# Binding a bacterial DUF4258 protein with a minibinder

The target is a bacterial DUF4258 domain-containing protein, possibly a single domain of it.

Target sequence: MEREEQMELYKSEEVTRLLESMNIHDEELTEVILHGEATGQKFYHPETEKYLAYKRLGQATYYVLYSVKESQYIVDSAYWHKSELS

Starting minibinder: PSRREEILRIQLRNVQKMYRMLKDDKDSWKLMRNREQAEEEEEELLEELAEEEEEEEEEELAELARRILEIFIKRMQEEIEELEELLAEAEAE

Co-folded model of the target and the binder:
Amino acid sequence: MEREEQMELYKSEEVTRLLESMNIHDEELTEVILHGEATGQKFYHPETEKYLAYKRLGQATYYVLYSVKESQYIVDSAYWHKSELS
Amino acid sequence: PSRREEILRIQLRNVQKMYRMLKDDKDSWKLMRNREQAEEEEEELLEELAEEEEEEEEEELAELARRILEIFIKRMQEEIEELEELLAEAEAE
Repeated sequence: MEREEQMELYKSEEVTRLLESMNIHDEELTEVILHGEATGQKFYHPETEKYLAYKRLGQATYYVLYSVKESQYIVDSAYWHKSELS
Repeated sequence: PSRREEILRIQLRNVQKMYRMLKDDKDSWKLMRNREQAEEEEEELLEELAEEEEEEEEEELAELARRILEIFIKRMQEEIEELEELLAEAEAE
């Protein structure tokens, strides 16, 4: 149950710079990760223990690659592209 | 021209990195989907995959995961091509 888990995001210096270059804020990261936790819209790689969560936010689809260690979310990367419907 | 060019290079490098991670290990990623709580955006992805009438079993979930990742990989590949074109234009000016 995902009641009130404290979400602590950890980002290295390199990841912080990357996210700034893509204009991705902690708000988007948190929303995508929590959405994946709530709905299961995430992928898991059992050998590396990494997750890839995804969510459409407005007109863009966001992807967040992260790991979980002792209730801390370690963000490895993120990316977004314009979502198109046809 | 250096700020736009630098931003484009950073974005290109990042997308290429994510592309390789997904493509190289495509068969290793597992979808954690909770069927009862799926959202509309997942349904849009399912429509893109083609119109199979039956969503099924856990083994079908693994195949679905692979097909969804293929869509993500293809979108990232298209973005890489676009960023490369924009970067080439920026460098030529």

All structures and binding outcomes here are computational predictions, not measurements.

## The loop and second helix

Trial 1 makes the changes E41Y/A65V. The binder's loop residue E41 lies against the target's K55 and R56, hydrogen bonding to the R56 backbone, while A65 in its second helix rests on target F43. The result is a predicted loss, so the starting design remains the reference against which trials are judged. The variant cannot be placed reliably. Removing an acid beside basic residues could be responsible, as could crowding at F43.

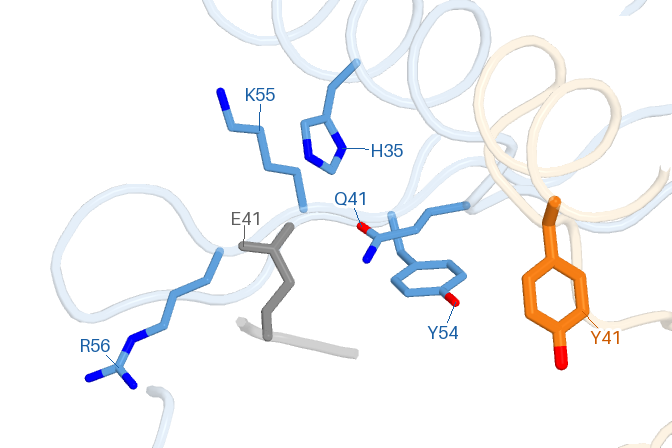
E41Y, laid onto the earlier pose near target K55 and R56, with the old side chain gray, the new one orange and target residues blue. In every panel, a dashed line is a polar contact in that particular model; the description keeps to bonds found in a majority of the models.

Trial 2, M76L, replaces a second-helix methionine that touches the target's Y63 and Y79. Predicted binding holds steady, and the change is not kept. Leucine reaches only Y79, which gains a hydrogen bond from binder E79. A shorter hydrophobic side chain apparently suffices here.

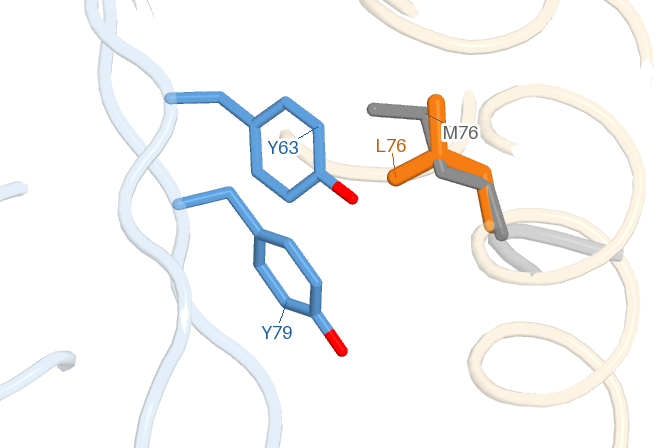
M76L beside target Y63 and Y79.

In trial 3, M32V alters a loop residue that forms a backbone-to-backbone hydrogen bond with target K42 and leans on K42 and Y44. There is no predicted gain or loss, and the reference stands. Valine preserves these contacts, probably because backbone pairing does not require a long side chain.

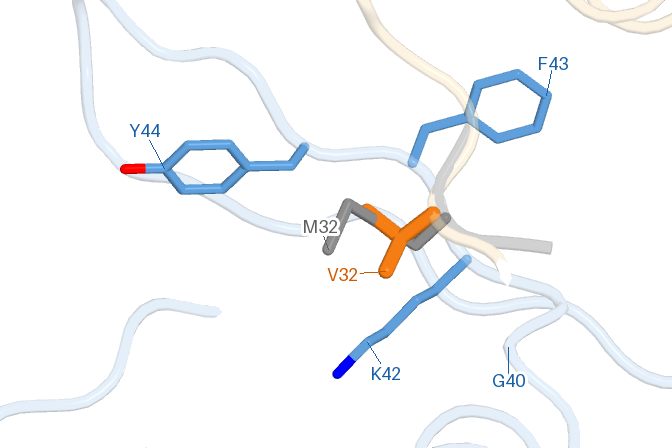
M32V with target K42, F43 and Y44.

Trial 4 combines I7V/E39Y. The binder's I7, in the first helix, only grazes target S21, and its loop residue E39 only grazes target Q41. The prediction is essentially unchanged, and neither change is kept. Valine remains marginal and tyrosine finds no lasting partner, suggesting that both positions lie at the fringe of the site.

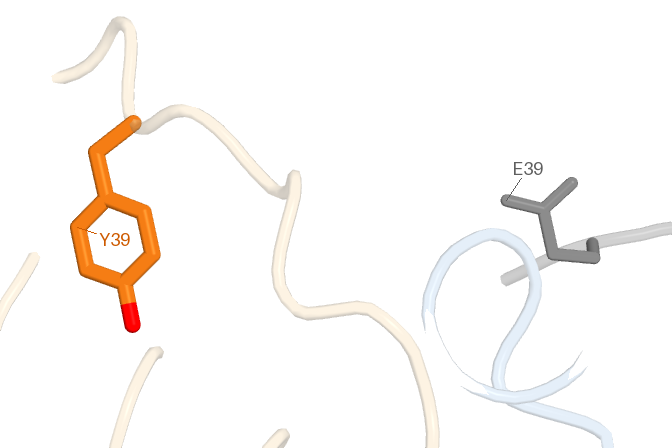
E39Y, with the old binder laid onto the new pose and no target residue close enough to draw.

Trial 5 tests M32I/E42A, changing the binder methionine paired with target K42 and a loop glutamate that touches and hydrogen bonds to target Q41. A predicted loss follows, and the pair is dropped. No dependable pose emerges. The earlier tolerance of valine at 32 casts some suspicion on E42A, but neither change is tested alone.

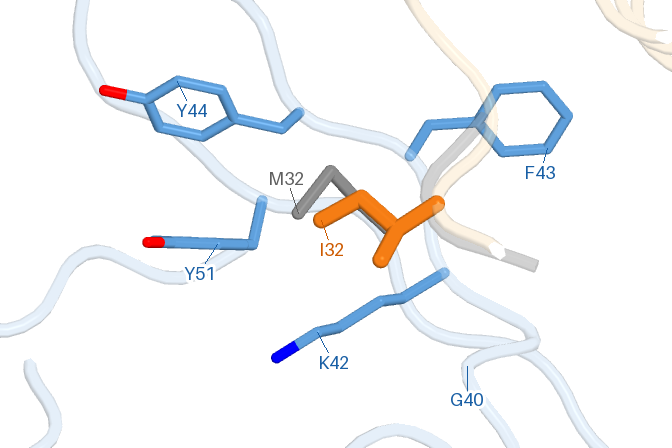
M32I near target K42, Y44 and Y51.

Trial 6 is R33E, a charge reversal at a loop residue whose backbone hydrogen bonds to that of target G40. The modelled effect is neutral, and arginine stays. Glutamate merely brushes G40, so neither that bond nor the positive charge appears essential.

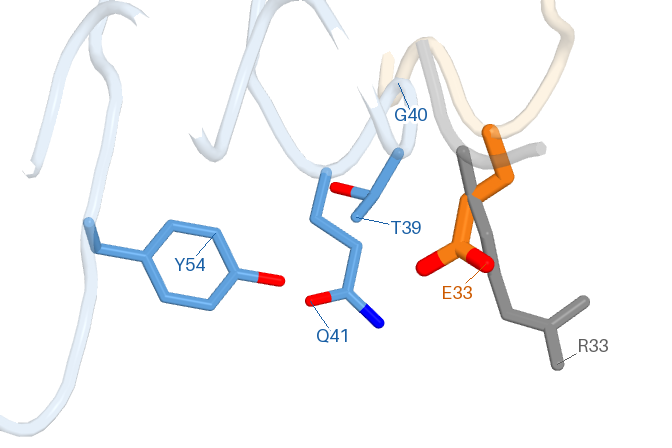
R33E near target T39, G40 and Q41.

## Around the target's H45 and the loop's edge

Trial 7 introduces S28N/M32L. Binder S28 closes the first helix against target H45, and M32 lies along target K42 and Y44. Predicted binding is about the same, leaving the reference in place. Asparagine still meets H45, while leucine keeps the methionine's contacts and also reaches target Y51. An added contact evidently need not bring a predicted gain.

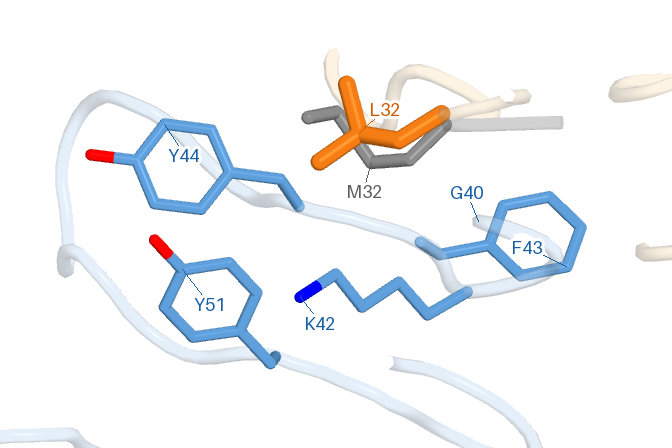
M32L with target K42, Y44 and Y51.

Trial 8, D25N/E39H, replaces the binder's D25, which rests on and hydrogen bonds to target H45, and the peripheral E39 near target Q41. Neither a gain nor a loss is predicted, and both are set aside. Asparagine retains the H45 bond, histidine has no stable partner, and binder M21 leaves target L65. Position 25 seems able to do its job without a charge.

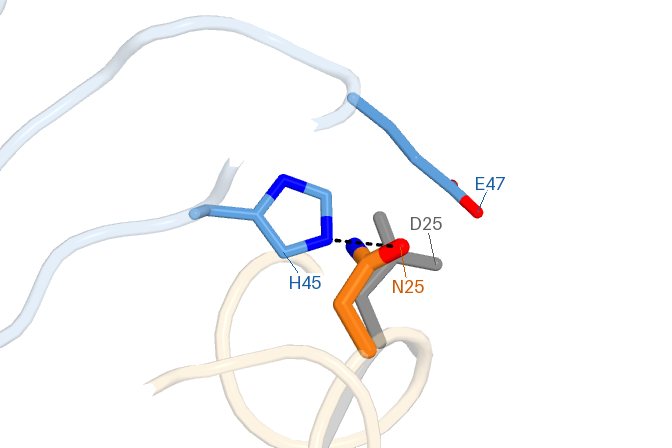
D25N beside target H45 and E47.

Trial 9 makes A38D/E42D in the binder's loop. A38 skims target Q41, and E42 hydrogen bonds to it. This is a predicted gain, and the variant becomes the reference. Neither aspartate holds a contact with the target, although binder N34 now settles against target T39. The contacts do not explain the gain. Loop shape or overall charge may contribute, and neither change can be credited alone.

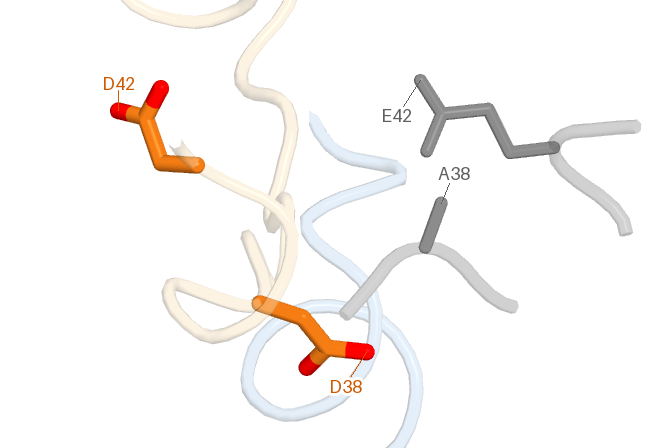
E42D and A38D, with the old binder laid onto the new pose and no target residue close enough to draw.

Trial 10, N34F, changes the loop asparagine that touches target T39 and hydrogen bonds to the backbone of target A38. The prediction stays level, so asparagine is retained. Phenylalanine lies against both residues and bonds to T39 backbone to backbone, perhaps trading one modest interaction for another.

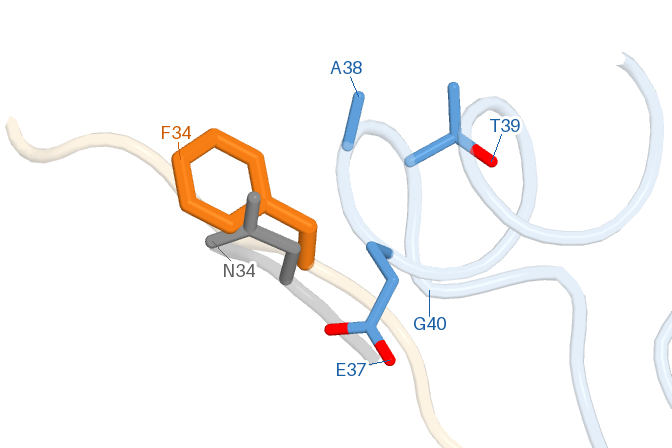
N34F near target A38 and T39.

## The helices against the target's sheet and helix

Trial 11 pairs L22Y/L69Y. The binder's L22 sits on target L52 and its L69 on target F43, both strand residues. The predicted loss is large, and both leucines stay. In the variant, binder Y22 meets target L65 instead, and Y69 hardly reaches F43. Binder N14, V15 and W29 each give up a contact, and D25 approaches the like-charged target E47. The bulkier rings probably disturb the fit of the helices, though their separate effects are unknown.

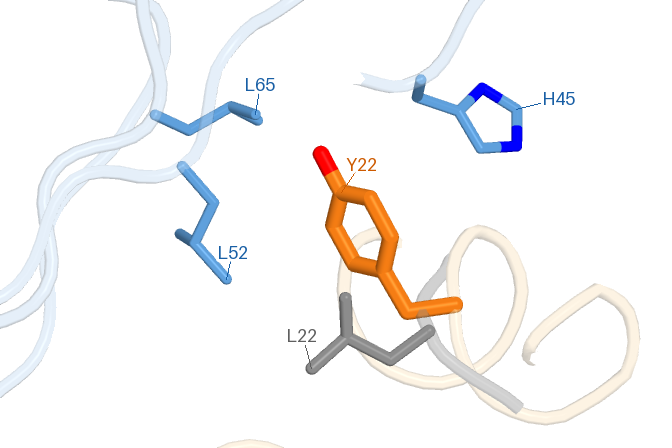
L22Y among target H45, L52 and L65.

In trial 12, L22K/R75E changes the same binder leucine on target L52 and a second-helix arginine that rests on target H81. The pair is discarded after a large predicted loss. Its binding geometry is too uncertain to read. Burying lysine at a hydrophobic contact is a plausible cost, but the charge reversal at 75 may also matter.

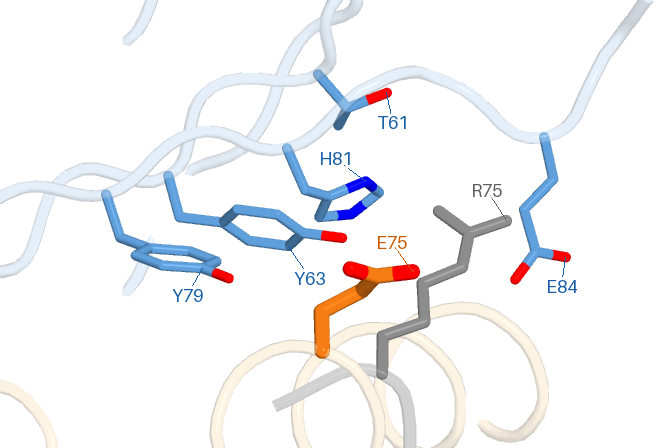
R75E near target Y63, Y79 and H81.

Trial 13 is N14H. This first-helix asparagine touches target L18 and hydrogen bonds to target S77 and the backbone of A78. The change brings a predicted gain and is carried into the reference. Histidine lies against L18 and S77 and hydrogen bonds to both S77 and target E14. Nearby, binder E6 forms a salt bridge with target R17, I10 meets R17, and Q11 bonds to target S21, while W29 loses target L52. The ring, able to pack and hydrogen bond at once, likely links the target's helix and strand and seats this end of the binder better.

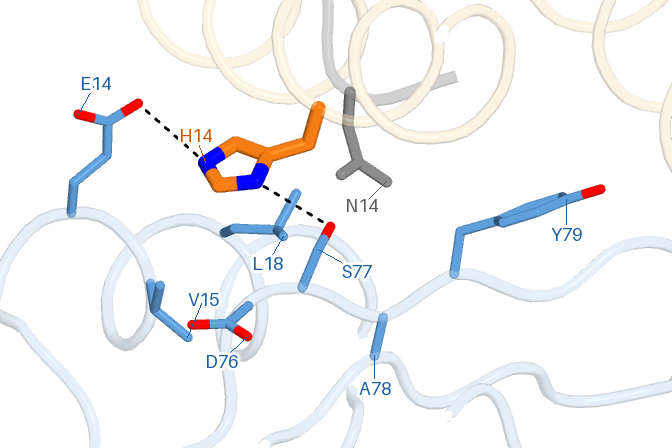
N14H among target E14, L18, S77 and A78.

Trial 14 tests I10R/I68V. Binder I10 lies on the target's R17 and L18, and I68 on its F43. No net change is predicted, and the reference stands. Arginine keeps those neighbours and forms a salt bridge with target E14, but it sits close to the positive R17, which loses its bridge to binder E6. These effects may cancel. Valine still reaches F43.

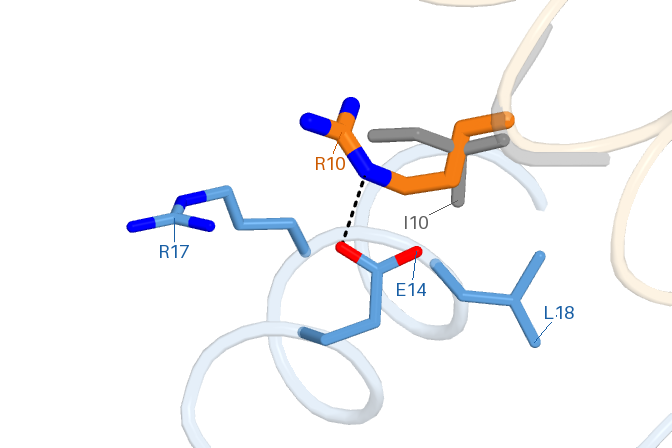
I10R with target E14, R17 and L18.

## Around the target's aromatic residues and helix face

Trial 15, L31R, replaces a loop leucine resting on target F43. It produces a predicted loss and is not adopted. Arginine still touches F43 and adds a hydrogen bond to the target's G40 backbone, while binder W29 regains target L52 and R75 bonds to target Y63. The contacts alone would not suggest a loss. The likely cost is moving a charged group out of water into a hydrophobic cluster.

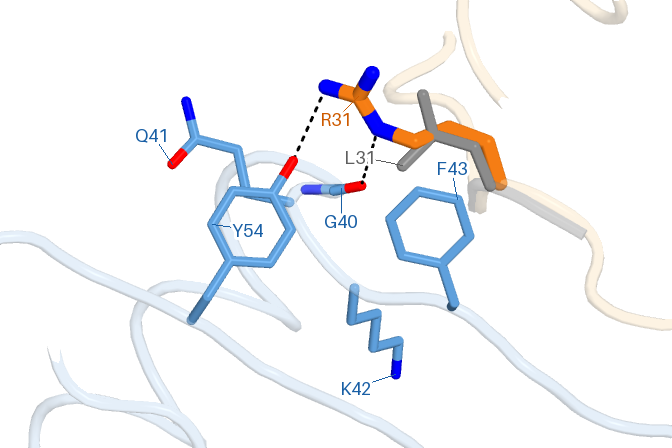
L31R beside target G40, F43 and Y54.

Trial 16 makes Q11W/M21F in the first helix. Binder Q11 touches the target's L18 and M22 and hydrogen bonds to its S21, while binder M21 lies against target K50 and L65. A large loss is predicted, and the reference is unchanged. The complex has no trustworthy pose. Either rigid ring might crowd a site that a flexible side chain fits, and the S21 bond may be forfeited too.

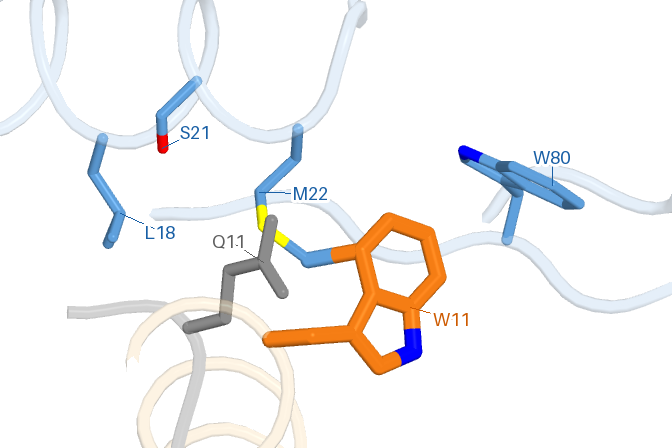
Q11W near target L18, S21 and M22.

Trial 17 introduces I10L/E79S. Binder I10 contacts the target's R17 and L18, and binder E79, in the second helix, contacts target Y79. With a predicted gain, this variant takes over as the reference. Leucine extends its contact to target E14, and serine both touches and hydrogen bonds to Y79. Binder M18 also meets target A78, although the E6 salt bridge disappears and binder R13 nears the like-charged target R17. Better packing, the short polar contact or both could account for the gain.

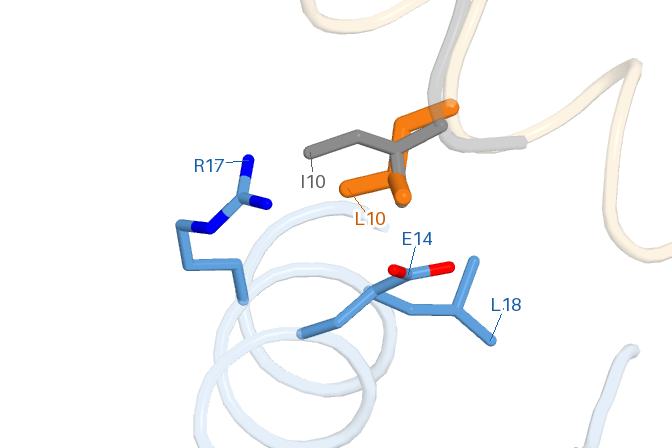
I10L against target E14, R17 and L18.

Trial 18 combines M21W/F72L. Binder M21 touches the target's K50 and L65, and binder F72 sits among its F43, Y54 and Y63. The outcome is a predicted loss, and neither change is kept. Tryptophan leaves L65 and lies against target T48 and K50. Leucine keeps Y63 and reaches target Y79 but gives up F43 and Y54. Binder M76 also loses Y63, and D25 nears the acidic target E47. A thinner aromatic cluster and excess bulk at 21 are both plausible causes.

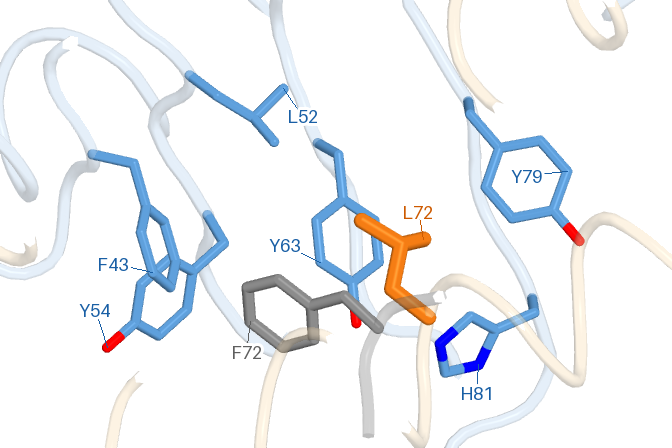
F72L among target F43, Y54, Y63 and Y79.

## What the target asks of a binder

The best design is the variant from trial 17, which carries I10L/N14H/A38D/E42D/E79S. It shows a large predicted gain over the start, with a confidently modelled interface.

Final sequence: PSRREEILRLQLRHVQKMYRMLKDDKDSWKLMRNREQDEEEDEELLEELAEEEEEEEEEELAELARRILEIFIKRMQESIEELEELLAEAEAE

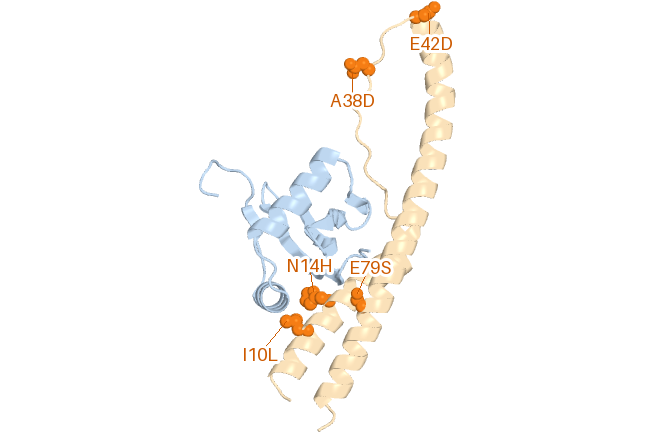
The final complex, with the target pale blue, the binder pale orange and side chains that differ from the start as orange spheres.

The predictions favor a hydrophobic centre over the target's sheet. Binder L31, I68, L69 and F72 gather around target F43, L22 covers target L52, and V15 and M76 meet target Y79. Binder W29 spans target F43 through H45 and K50 through L52, though it is never varied. Slightly smaller hydrophobic residues are tolerated at binder positions 68 and 76.

Around this centre, the predictions favor well-placed polar groups. Binder H14, bridging target E14 and S77, is the only change to give a predicted gain alone. Binder Q11 bonds to target S21, and aspartate or asparagine at 25 bonds to target H45. Leucine at 10 with serine at 79 is favored as a pair, as are aspartates at 38 and 42. The binder's loop pairs with the target's K42 and Y44 through the backbone at positions 32 and 30, with methionine, valine or leucine acceptable at 32.

The clearest thing to avoid is arginine at binder position 31. With less certainty, because the changes come in pairs, the predictions also disfavor aromatic rings at 21, tyrosine or lysine at 22, tyrosine at 69, tryptophan at 11 and leucine at 72. Overall, they favor keeping the centre nonpolar and closely fitted while refining the contacts along its rim.